Client: The target is a flavin reductase like domain-containing protein from Bacteria.
Target sequence: MTNTELGPEALSIDERTQFRQAVSQFATGIAVVSVQAENTAEVHGMTINSFTSVSLDPPTVLISLKSGRTHGLIRNHLRFGVSVLHDEQVGLSALFSGKAPADSRPEFVVPNHSPVLRSALAWFECEVQQQVDIHDHTLFIARVTASGCVQGAPLLFFSSRYHRRQSWS
Starting nanobody sequence: QVQLVESGGGLVQAGGSLRLSCAASGISGRINSMAWYRQDPGKQRALVARINSFGLTYYDDSVKGRFTISRDNAKNTVHLQMNSLKPEDTAVYYCNAWVARESQHYWGQGTQVTVSS

Modelled complex:
């Protein structure tokens, strides 16, 4: 007689929960990936924490994006902007996560070819060099054509929560 | 002065092939992407295919599998191999070069492609 224990959803939820919790222990910054739609001033963006520096020479970065409007525009234009958020920009992170309408209007600038947030801690303009499709995500490996930064404190993400530098001392 | 010169357009029967070519001159610096657009009278130009300096391509769904874009970075030329042509491919085709550092798109004068049934 087989002994079946039915925790309702617990084992399936537990496996996904364990993975999510483990991943959340890798502290990251927060960035917004952005791209301008064809023939308009309209900018589409998506909040990520999957930004990675790949190579200094030549300057190369990687992002992972889920399928969606921003993802499709990048595949069309083969370029995008990245804006690293500072610690007072939680609202912009929420806006580009699709989690709630924001009260503020994001301000984008285009240094040379791709939109970045005007008040970002750091920004990158990127030209796609390679794309790799993985399930419902695409890895975009991109050459950085221009970048800049300012002094400031980053918006931090750890244990699935936002943190500021000062809250860690 | 910047100049984009298209060639290779013309009249062809349905099912036939054409190869469009475009040479860009007078651009100092890197051309980040080259593309082909097409335009019906009274409509806006529509992207057909794009290729960047790394050789990564994009194709409109209506031409995917039939058209192939290629470029020679040393010569600043772009080509569009158009196979299995259909009457709905009839349009003026424009060459485009995009220079990221200048935030500038450069356009050719266009070449007519006419596909008869």
């Amino acid at each position: 007689m087989t002994n079946t224990e039915l925790g309702p959803e617990a084992l399936s939820i537990d496996e996904r929960t364990q993975f999510r919790q483990a991943v959340s222990q890798f502290a990251t910054g927060i960035a917004v990936v952005s791209v301008q739609a064809e023939n308009t001033a309209e900018v589409h963006g998506m909040t990520i924490n999957s930004f990675t520096s790949v190579s200094l020479d030549p300057p190369t970065v990687l992002i992972s994006l889920k399928s969606g409007r921003t993802h499709g525009l990048i595949r069309n234009h083969l370029r995008f902007g990245v804006s690293v958020l500072h610690d007072e920009q939680v609202g912009l992170s929420a806006l580009f996560s699709g989690k709630a309408p924001a009260d503020s209007r994001p301000e984008f600038v285009v240094p040379n070819h791709s939109p970045v947030l005007r008040s970002a801690l750091a920004w990158f303009e990127c030209e796609v060099q390679q794309q790799v499709d993985i399930h419902d995500h695409t890895l975009f490996i991109a050459r950085v054509t221009a970048s800049g930064c300012v002094q400031g404190a980053p918006l931090l993400f750890f244990s699935s929560r936002y943190h500021r530098r000062q809250s860690w001392s | 002065q910047v100049q984009l010169v298209e060639s290779g357009g013309g009249l062809v029967q349905a099912g036939g092939s054409l190869r469009l070519s475009c040479a860009a001159s007078g651009i100092s610096g890197r051309i980040n992407s080259m593309a082909w657009y097409r335009q019906d009278p009274g409509k806006q130009r529509a992207l057909v295919a794009r290729i960047n300096s790394f050789g990564l391509t994009y194709y409109d769904d209506s031409v995917k599998g039939r058209f192939t874009i290629s470029r020679d970075n040393a010569k600043n030329t772009v080509h569009l191999q158009m196979n299995s042509l259909k009457p709905e491919d009839t349009a003026v085709y424009y060459c485009n070069a995009w220079v990221a550092r200048e935030s500038q798109h450069y356009w050719g004068q266009g070449t007519q492609v006419t596909v008869s049934s």
The structures and binding outcomes discussed here are all computed predictions, not laboratory measurements. With residues numbered sequentially along each chain, what happens with F54K and Y58F in CDR2 plus W98F in CDR3?

Consultant: The calculation disfavors this variant by a wide margin, so the template stays as it is. In the template, F54 packs on the target's E127, Q129 and R143, Y58 on its R75 and N76, and W98 on its R79 and H113. The variant has no reliable predicted placement, so its new contacts can't be read. Lysine would put a positive charge where the target already has R143, a possible reason for the loss, but the three mutations aren't separated.

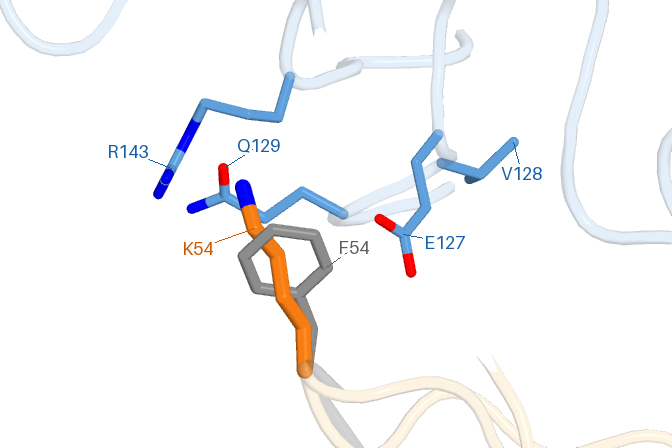
F54K, with the variant laid onto the earlier design's pose: old side chain gray, new one orange, and target residues E127, V128, Q129 and R143 blue. Throughout, dashed lines are the polar contacts of just the one model drawn; the text goes by what most predictions agree on, which may be fewer bonds.

Client: And G29E in CDR1 with W98F and A100H in CDR3?

Consultant: Predicted binding is stronger, and all three mutations enter the template. F98 still packs on the target's R79 and H113, as W98 did. A100 touched only the target's H113, whereas H100 packs on both H113 and E127. Histidine's larger, polar side chain probably suits this spot better than alanine's methyl group. E29 has no steady contact with the target, and the binder's N32 loses its hydrogen bond to E127, so the gain belongs to the set rather than to any one change.

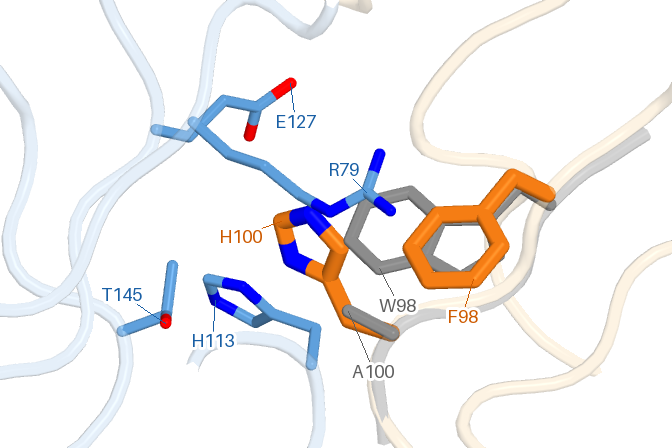
W98F and A100H beside target residues R79, H113, E127 and T145.

Client: Next, N32L in CDR1 with F54L and Y58F in CDR2.

Consultant: This is a large predicted loss, and the template is unchanged. N32 was only grazing the target's E127, while F54 packed on E127, Q129 and R143 and Y58 on R75 and N76. No dependable arrangement is predicted for the variant. Leucine at 32 swaps a polar side chain for a greasy one near an acid, which may be part of the trouble, though the blame can't be divided among the three.

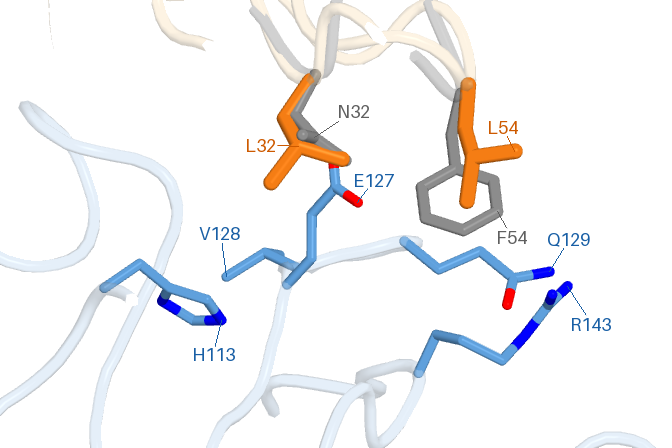
N32L and F54L, with the variant laid onto the earlier design's pose, near target residues H113, E127, V128, Q129 and R143.

Client: What about S103G alone, in CDR3?

Consultant: The calculation favors it, and G103 joins the template. S103 used its side chain to hydrogen-bond to the backbone of the target's N112. Glycine has no side chain to do that, but its own backbone now bonds to the N112 backbone instead. The binder's H100 also gains packing on the target's R79. Glycine's small size and flexibility plausibly allow the closer backbone pairing, and as a single mutation it can be credited with the gain.

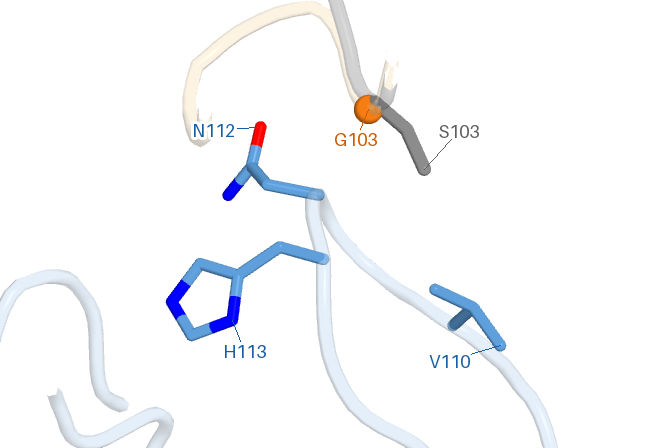
S103G near target residues V110, N112 and H113.

Client: Then S53K and Y58R, both in CDR2?

Consultant: Predicted binding is much weaker, so neither is kept. S53 hydrogen-bonds to the target's E127 through both its backbone and its side chain; K53 merely packs against that residue. Y58 packs on the target's R75 and N76 and hydrogen-bonds to N76. R58 keeps the N76 bond but sits close to R75, and two positive charges repel. That repulsion is a likely contributor, although the pair doesn't show how much each mutation costs.

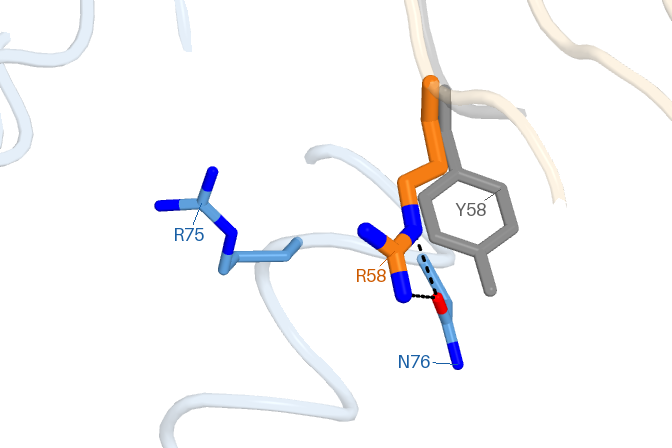
Y58R beside target residues R75 and N76.

Client: How does F54N in CDR2 fare with H100G and H105Y in CDR3?

Consultant: Badly: the predicted loss is large, and the template holds. F54 packs on the target's E127, Q129 and R143, and H100 on its R79, H113 and E127, while H105 only brushes R79. The model can't settle on how this variant binds. Asparagine lacks an aromatic ring and glycine lacks any side chain, so two packing groups are probably given up together. H105Y can't be judged separately.

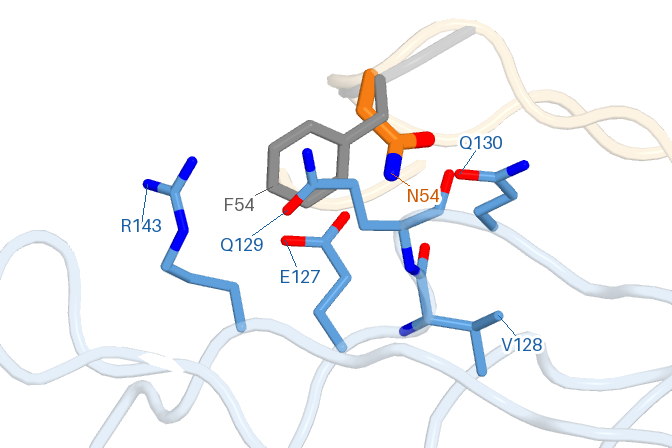
F54N, with the variant laid onto the earlier design's pose, near target residues E127, V128, Q129, Q130 and R143.

Client: And Y58H in CDR2 with F98Y and G103P in CDR3?

Consultant: It is expected to hurt substantially, so the template remains. H58 still packs on the target's R75 and N76, but its hydrogen bond moves from N76 to the backbone of R75. Y98 keeps R79 and loses H113. P103 loses the backbone bond to the target's N112, as expected of proline, whose backbone nitrogen has no hydrogen to give. Elsewhere, the binder's R50 stops packing on the target's L78, and S53 loses its backbone bond to E127. The damage is spread across the interface, with no single culprit.

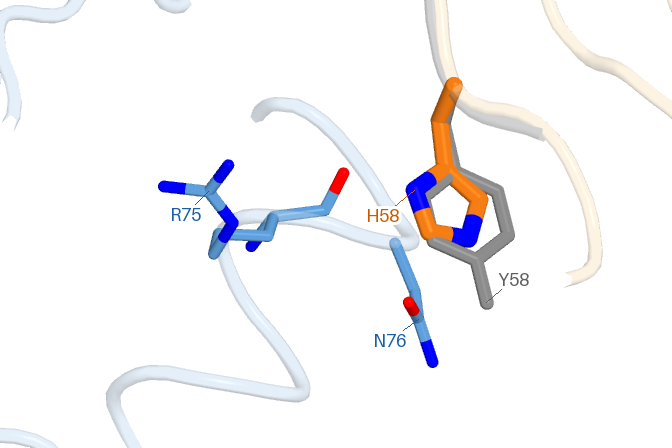
Y58H beside target residues R75 and N76.

Client: R50L and L56A in CDR2, with R101S in CDR3?

Consultant: The calculation strongly disfavors the trio, and none is carried forward. R50 hydrogen-bonds to the backbone of the target's N76 and packs on H77 and L78, despite sitting near the like-charged R79. L56 packs on the target's L78, V128 and Q131; R101 has only slight contact with N112. The variant's binding mode is too uncertain to compare. Leucine can't replace arginine's hydrogen bond, and alanine offers less surface than leucine, so both CDR2 changes could plausibly contribute.

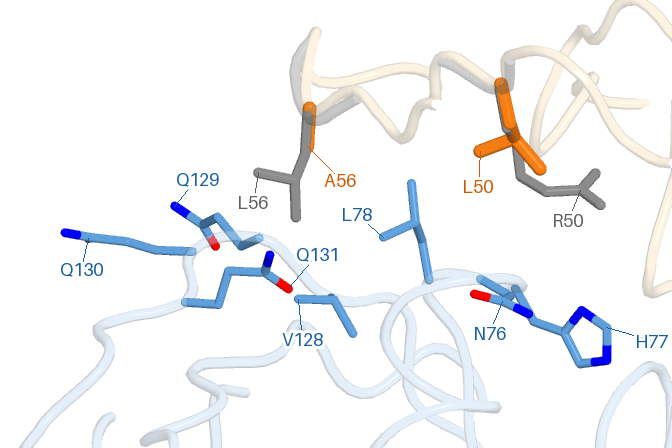
R50L and L56A, with the variant laid onto the earlier design's pose, near target residues N76, H77, L78, V128, Q129, Q130 and Q131.

Client: F98L by itself, in CDR3?

Consultant: Predicted binding is plainly weaker, so F98 stays. The phenylalanine packs on the target's R79 and H113; the leucine keeps only R79. The binder's H100 also loses its packing on the target's R79, H113 and E127, while L47 picks up N76. The likely reason is that leucine lacks the flat aromatic ring that suits this spot. Here the loss does belong to one mutation.

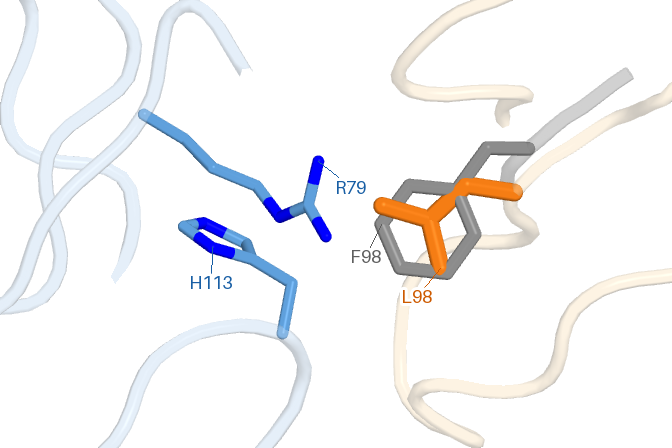
F98L near target residues R79 and H113.

Client: What of F54G in CDR2 with H100G and G103S in CDR3?

Consultant: A large predicted loss; the template is untouched. F54 and H100 supply packing on the target, F54 against E127, Q129 and R143 and H100 against R79, H113 and E127. Glycine removes both side chains, which probably matters. G103S also restores the serine that was less favored earlier, putting the backbone pairing with N112 in question. With no trustworthy placement for the variant, the shares stay unknown.

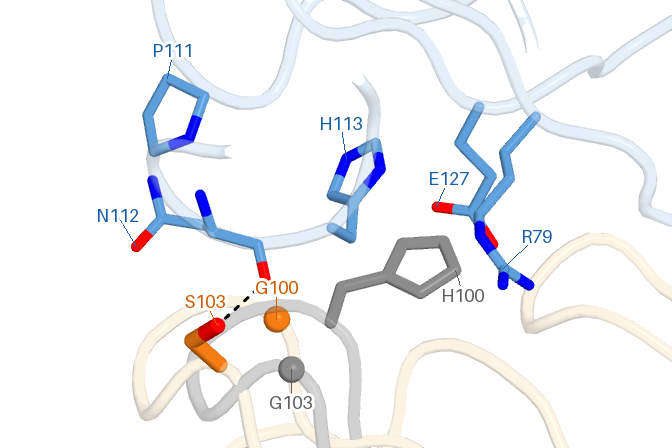
H100G and G103S near target residues R79, P111, N112, H113 and E127.

Client: Y58F in CDR2, with F98Y and G103R in CDR3?

Consultant: This one is also expected to hurt badly, and the template stands. F58 still packs on the target's R75 and N76, but without tyrosine's hydroxyl the hydrogen bond to N76 is gone. Y98 keeps R79 and loses H113. R103 actually gains hydrogen bonds to the backbone of V110, P111 and N112, yet that doesn't rescue the variant. The binder's R50 loses L78, S53 loses its backbone bond to E127, and H100 trades R79 for T145. More bonds at one position don't guarantee a better whole.

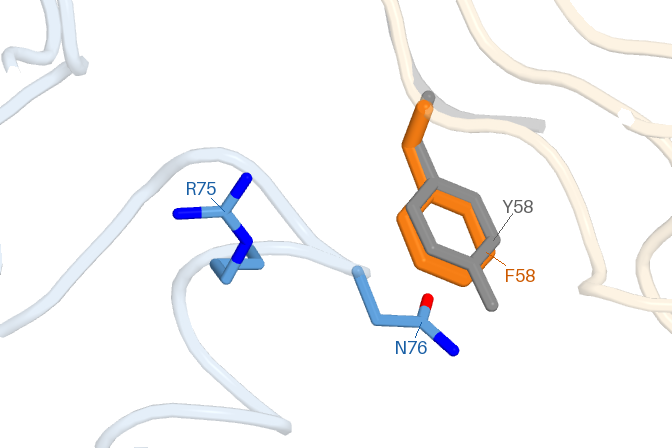
Y58F beside target residues R75 and N76.

Client: S28T, in CDR1?

Consultant: The calculation is indifferent: predicted binding is about the same, and the template keeps S28. Neither serine nor threonine has a steady contact with the target, and the two are chemically similar, so a neutral result is unsurprising.

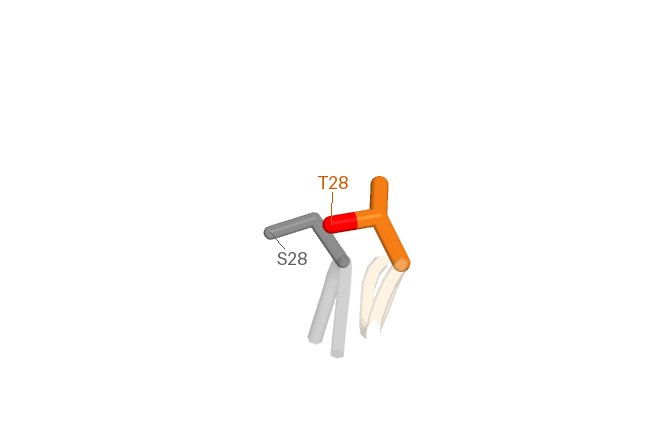
S28T, with no target residue close enough to be drawn.

Client: F54L in CDR2 together with F98L in CDR3?

Consultant: The predicted loss is large, bigger than for F98L alone, so adding F54L appears to cost something. The template is kept. Contacts at the mutated positions don't show why: L54 still packs on the target's E127, Q129 and R143, and L98 on R79 and H113. The visible damage is at the binder's H100, which loses all its packing on R79, H113 and E127, but that also happened with F98L alone. Loss of a second aromatic ring is a reasonable but unproven explanation.

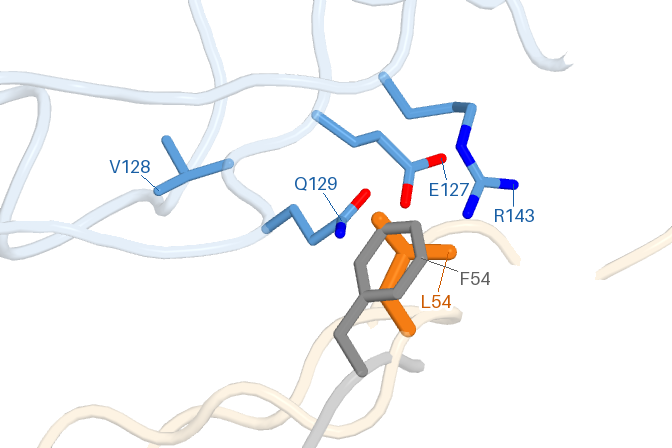
F54L near target residues E127, V128, Q129 and R143.

Client: S53G with Y58R, both in CDR2?

Consultant: Strongly disfavored, so the template doesn't move. G53 gives up both of S53's hydrogen bonds to the target's E127 and hardly meets it. R58 retains a hydrogen bond to N76 but again lies close to the target's like-charged R75. This repeats the outcome of Y58R with S53K, which fits a charge clash at 58, although a change at 53 accompanies it both times.

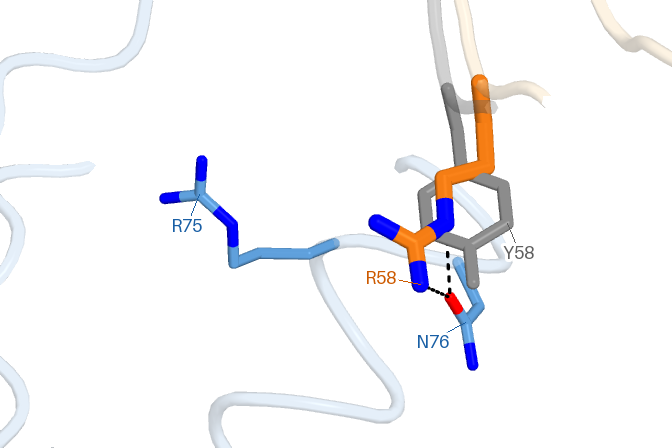
Y58R beside target residues R75 and N76.

Client: F54V and Y58I in CDR2, plus E102W in CDR3?

Consultant: Predicted binding is far weaker, and all three are dropped. Valine and isoleucine replace the aromatic rings that pack on the target's E127, Q129 and R143 and on its R75 and N76. Isoleucine also can't make tyrosine's hydrogen bond to N76. E102 had only a marginal contact with the target's N112. The prediction gives no firm binding arrangement, so losing the rings is a plausible cause, not an isolated one.

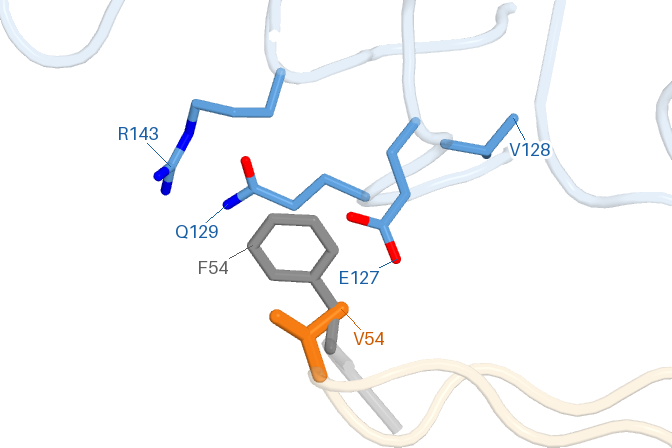
F54V, with the variant laid onto the earlier design's pose, near target residues E127, V128, Q129 and R143.

Client: T57D in CDR2 and E102L in CDR3?

Consultant: A predicted gain, and both enter the template. Their own contacts don't explain it: D57, like T57, only skims the target's L78, and L102 has no steady contact. The differences lie elsewhere. The binder's R30 forms a salt bridge with the target's E127, though near the like-charged R143, and N32 packs on E127. R50 moves away from R79 but stops packing on L78, and S53 loses its backbone bond to E127. How the two mutations produce this, and which matters more, is unresolved.

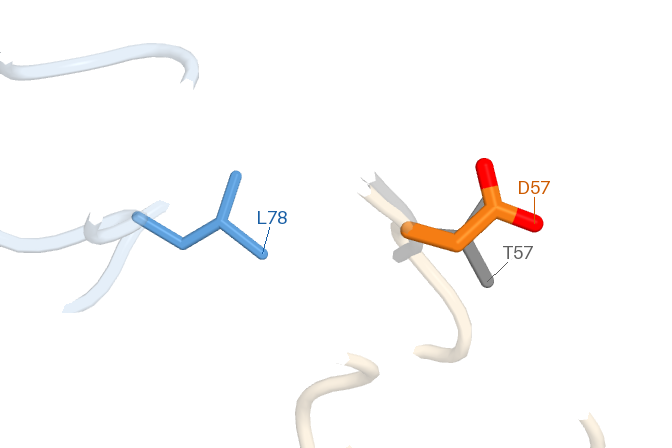
T57D near target residue L78.

Client: R50W and L56I, both in CDR2?

Consultant: This is a large predicted loss, and the template stays. R50 now makes a salt bridge with the target's E38, hydrogen-bonds to N76's side chain and backbone, and packs on H77. L56 packs on L78, V128, Q129, Q130 and Q131. The variant can't be placed with confidence. Uncharged tryptophan cannot make the salt bridge, a likely cost, but L56I isn't tested apart from it.

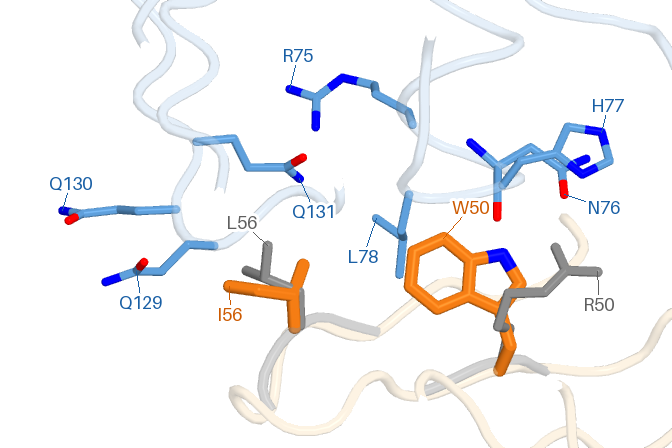
R50W and L56I, with the variant laid onto the earlier design's pose, near target residues R75, N76, H77, L78, Q129, Q130 and Q131.

Client: And Y58W in CDR2 with F98I in CDR3?

Consultant: The calculation disfavors the pair heavily, so neither is adopted. W58 still packs on the target's R75 and N76. I98 keeps R79 but loses H113, much as F98L did, and again an aromatic ring is missing. The binder's R50 also loses its salt bridge with E38 and its hydrogen bond to N76's side chain. The aliphatic residue at 98 is a likely contributor; the part played by W58 is unclear.

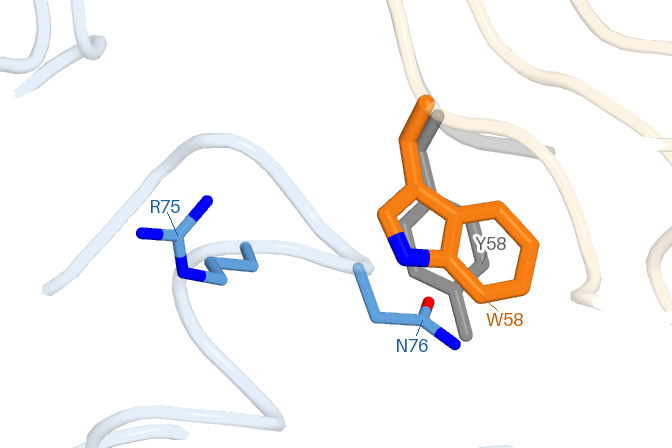
Y58W beside target residues R75 and N76.

Client: Which design stands best overall?

Consultant: The template carrying G29E, T57D, W98F, A100H, E102L and S103G. Its predicted binding is far stronger than the starting design's, and its interface is modelled with confidence.
Final sequence: QVQLVESGGGLVQAGGSLRLSCAASGISERINSMAWYRQDPGKQRALVARINSFGLDYYDDSVKGRFTISRDNAKNTVHLQMNSLKPEDTAVYYCNAFVHRLGQHYWGQGTQVTVSS

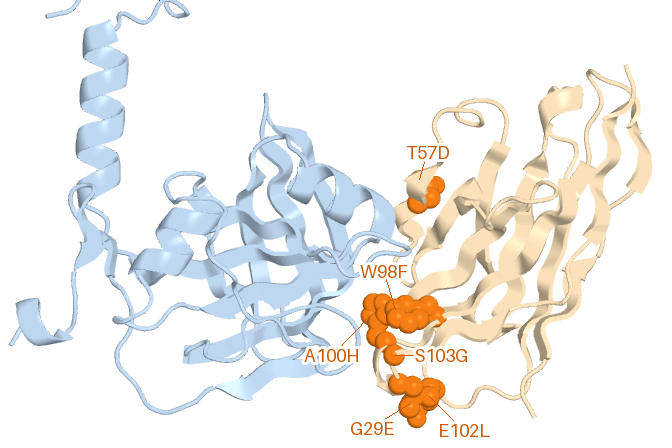
The whole final complex, with the target pale blue, the binder pale orange, and the side chains that differ from the start as orange spheres.

Client: So what does this target want from a binder?

Consultant: The predictions favor aromatic side chains at 54, 58 and 98. Phenylalanine at 98 has the clearest support, since leucine alone there is a loss. At 54, every replacement tried sits in a poor variant, and leucine appears to add harm. At 58, tyrosine is the safe choice, but its replacements were never tested alone; arginine near the target's R75 looks especially risky.

They also favor arginine at 50, to meet the target's E38 and N76, and leucine at 56, against L78 and the strand beside it, though changes at both positions came only in combinations. R30, N32 and S53 offer charge or polarity to the target's E127. In CDR3, histidine at 100 is preferred to glycine, with the same caution about combinations, and glycine at 103 beats serine on its own, pairing backbone to backbone with N112.

What to avoid is stripping away aromatic packing, adding positive charge beside the target's arginines, or judging a mutation by its new contacts alone. T57D with E102L shows that residues with little or no contact can still matter.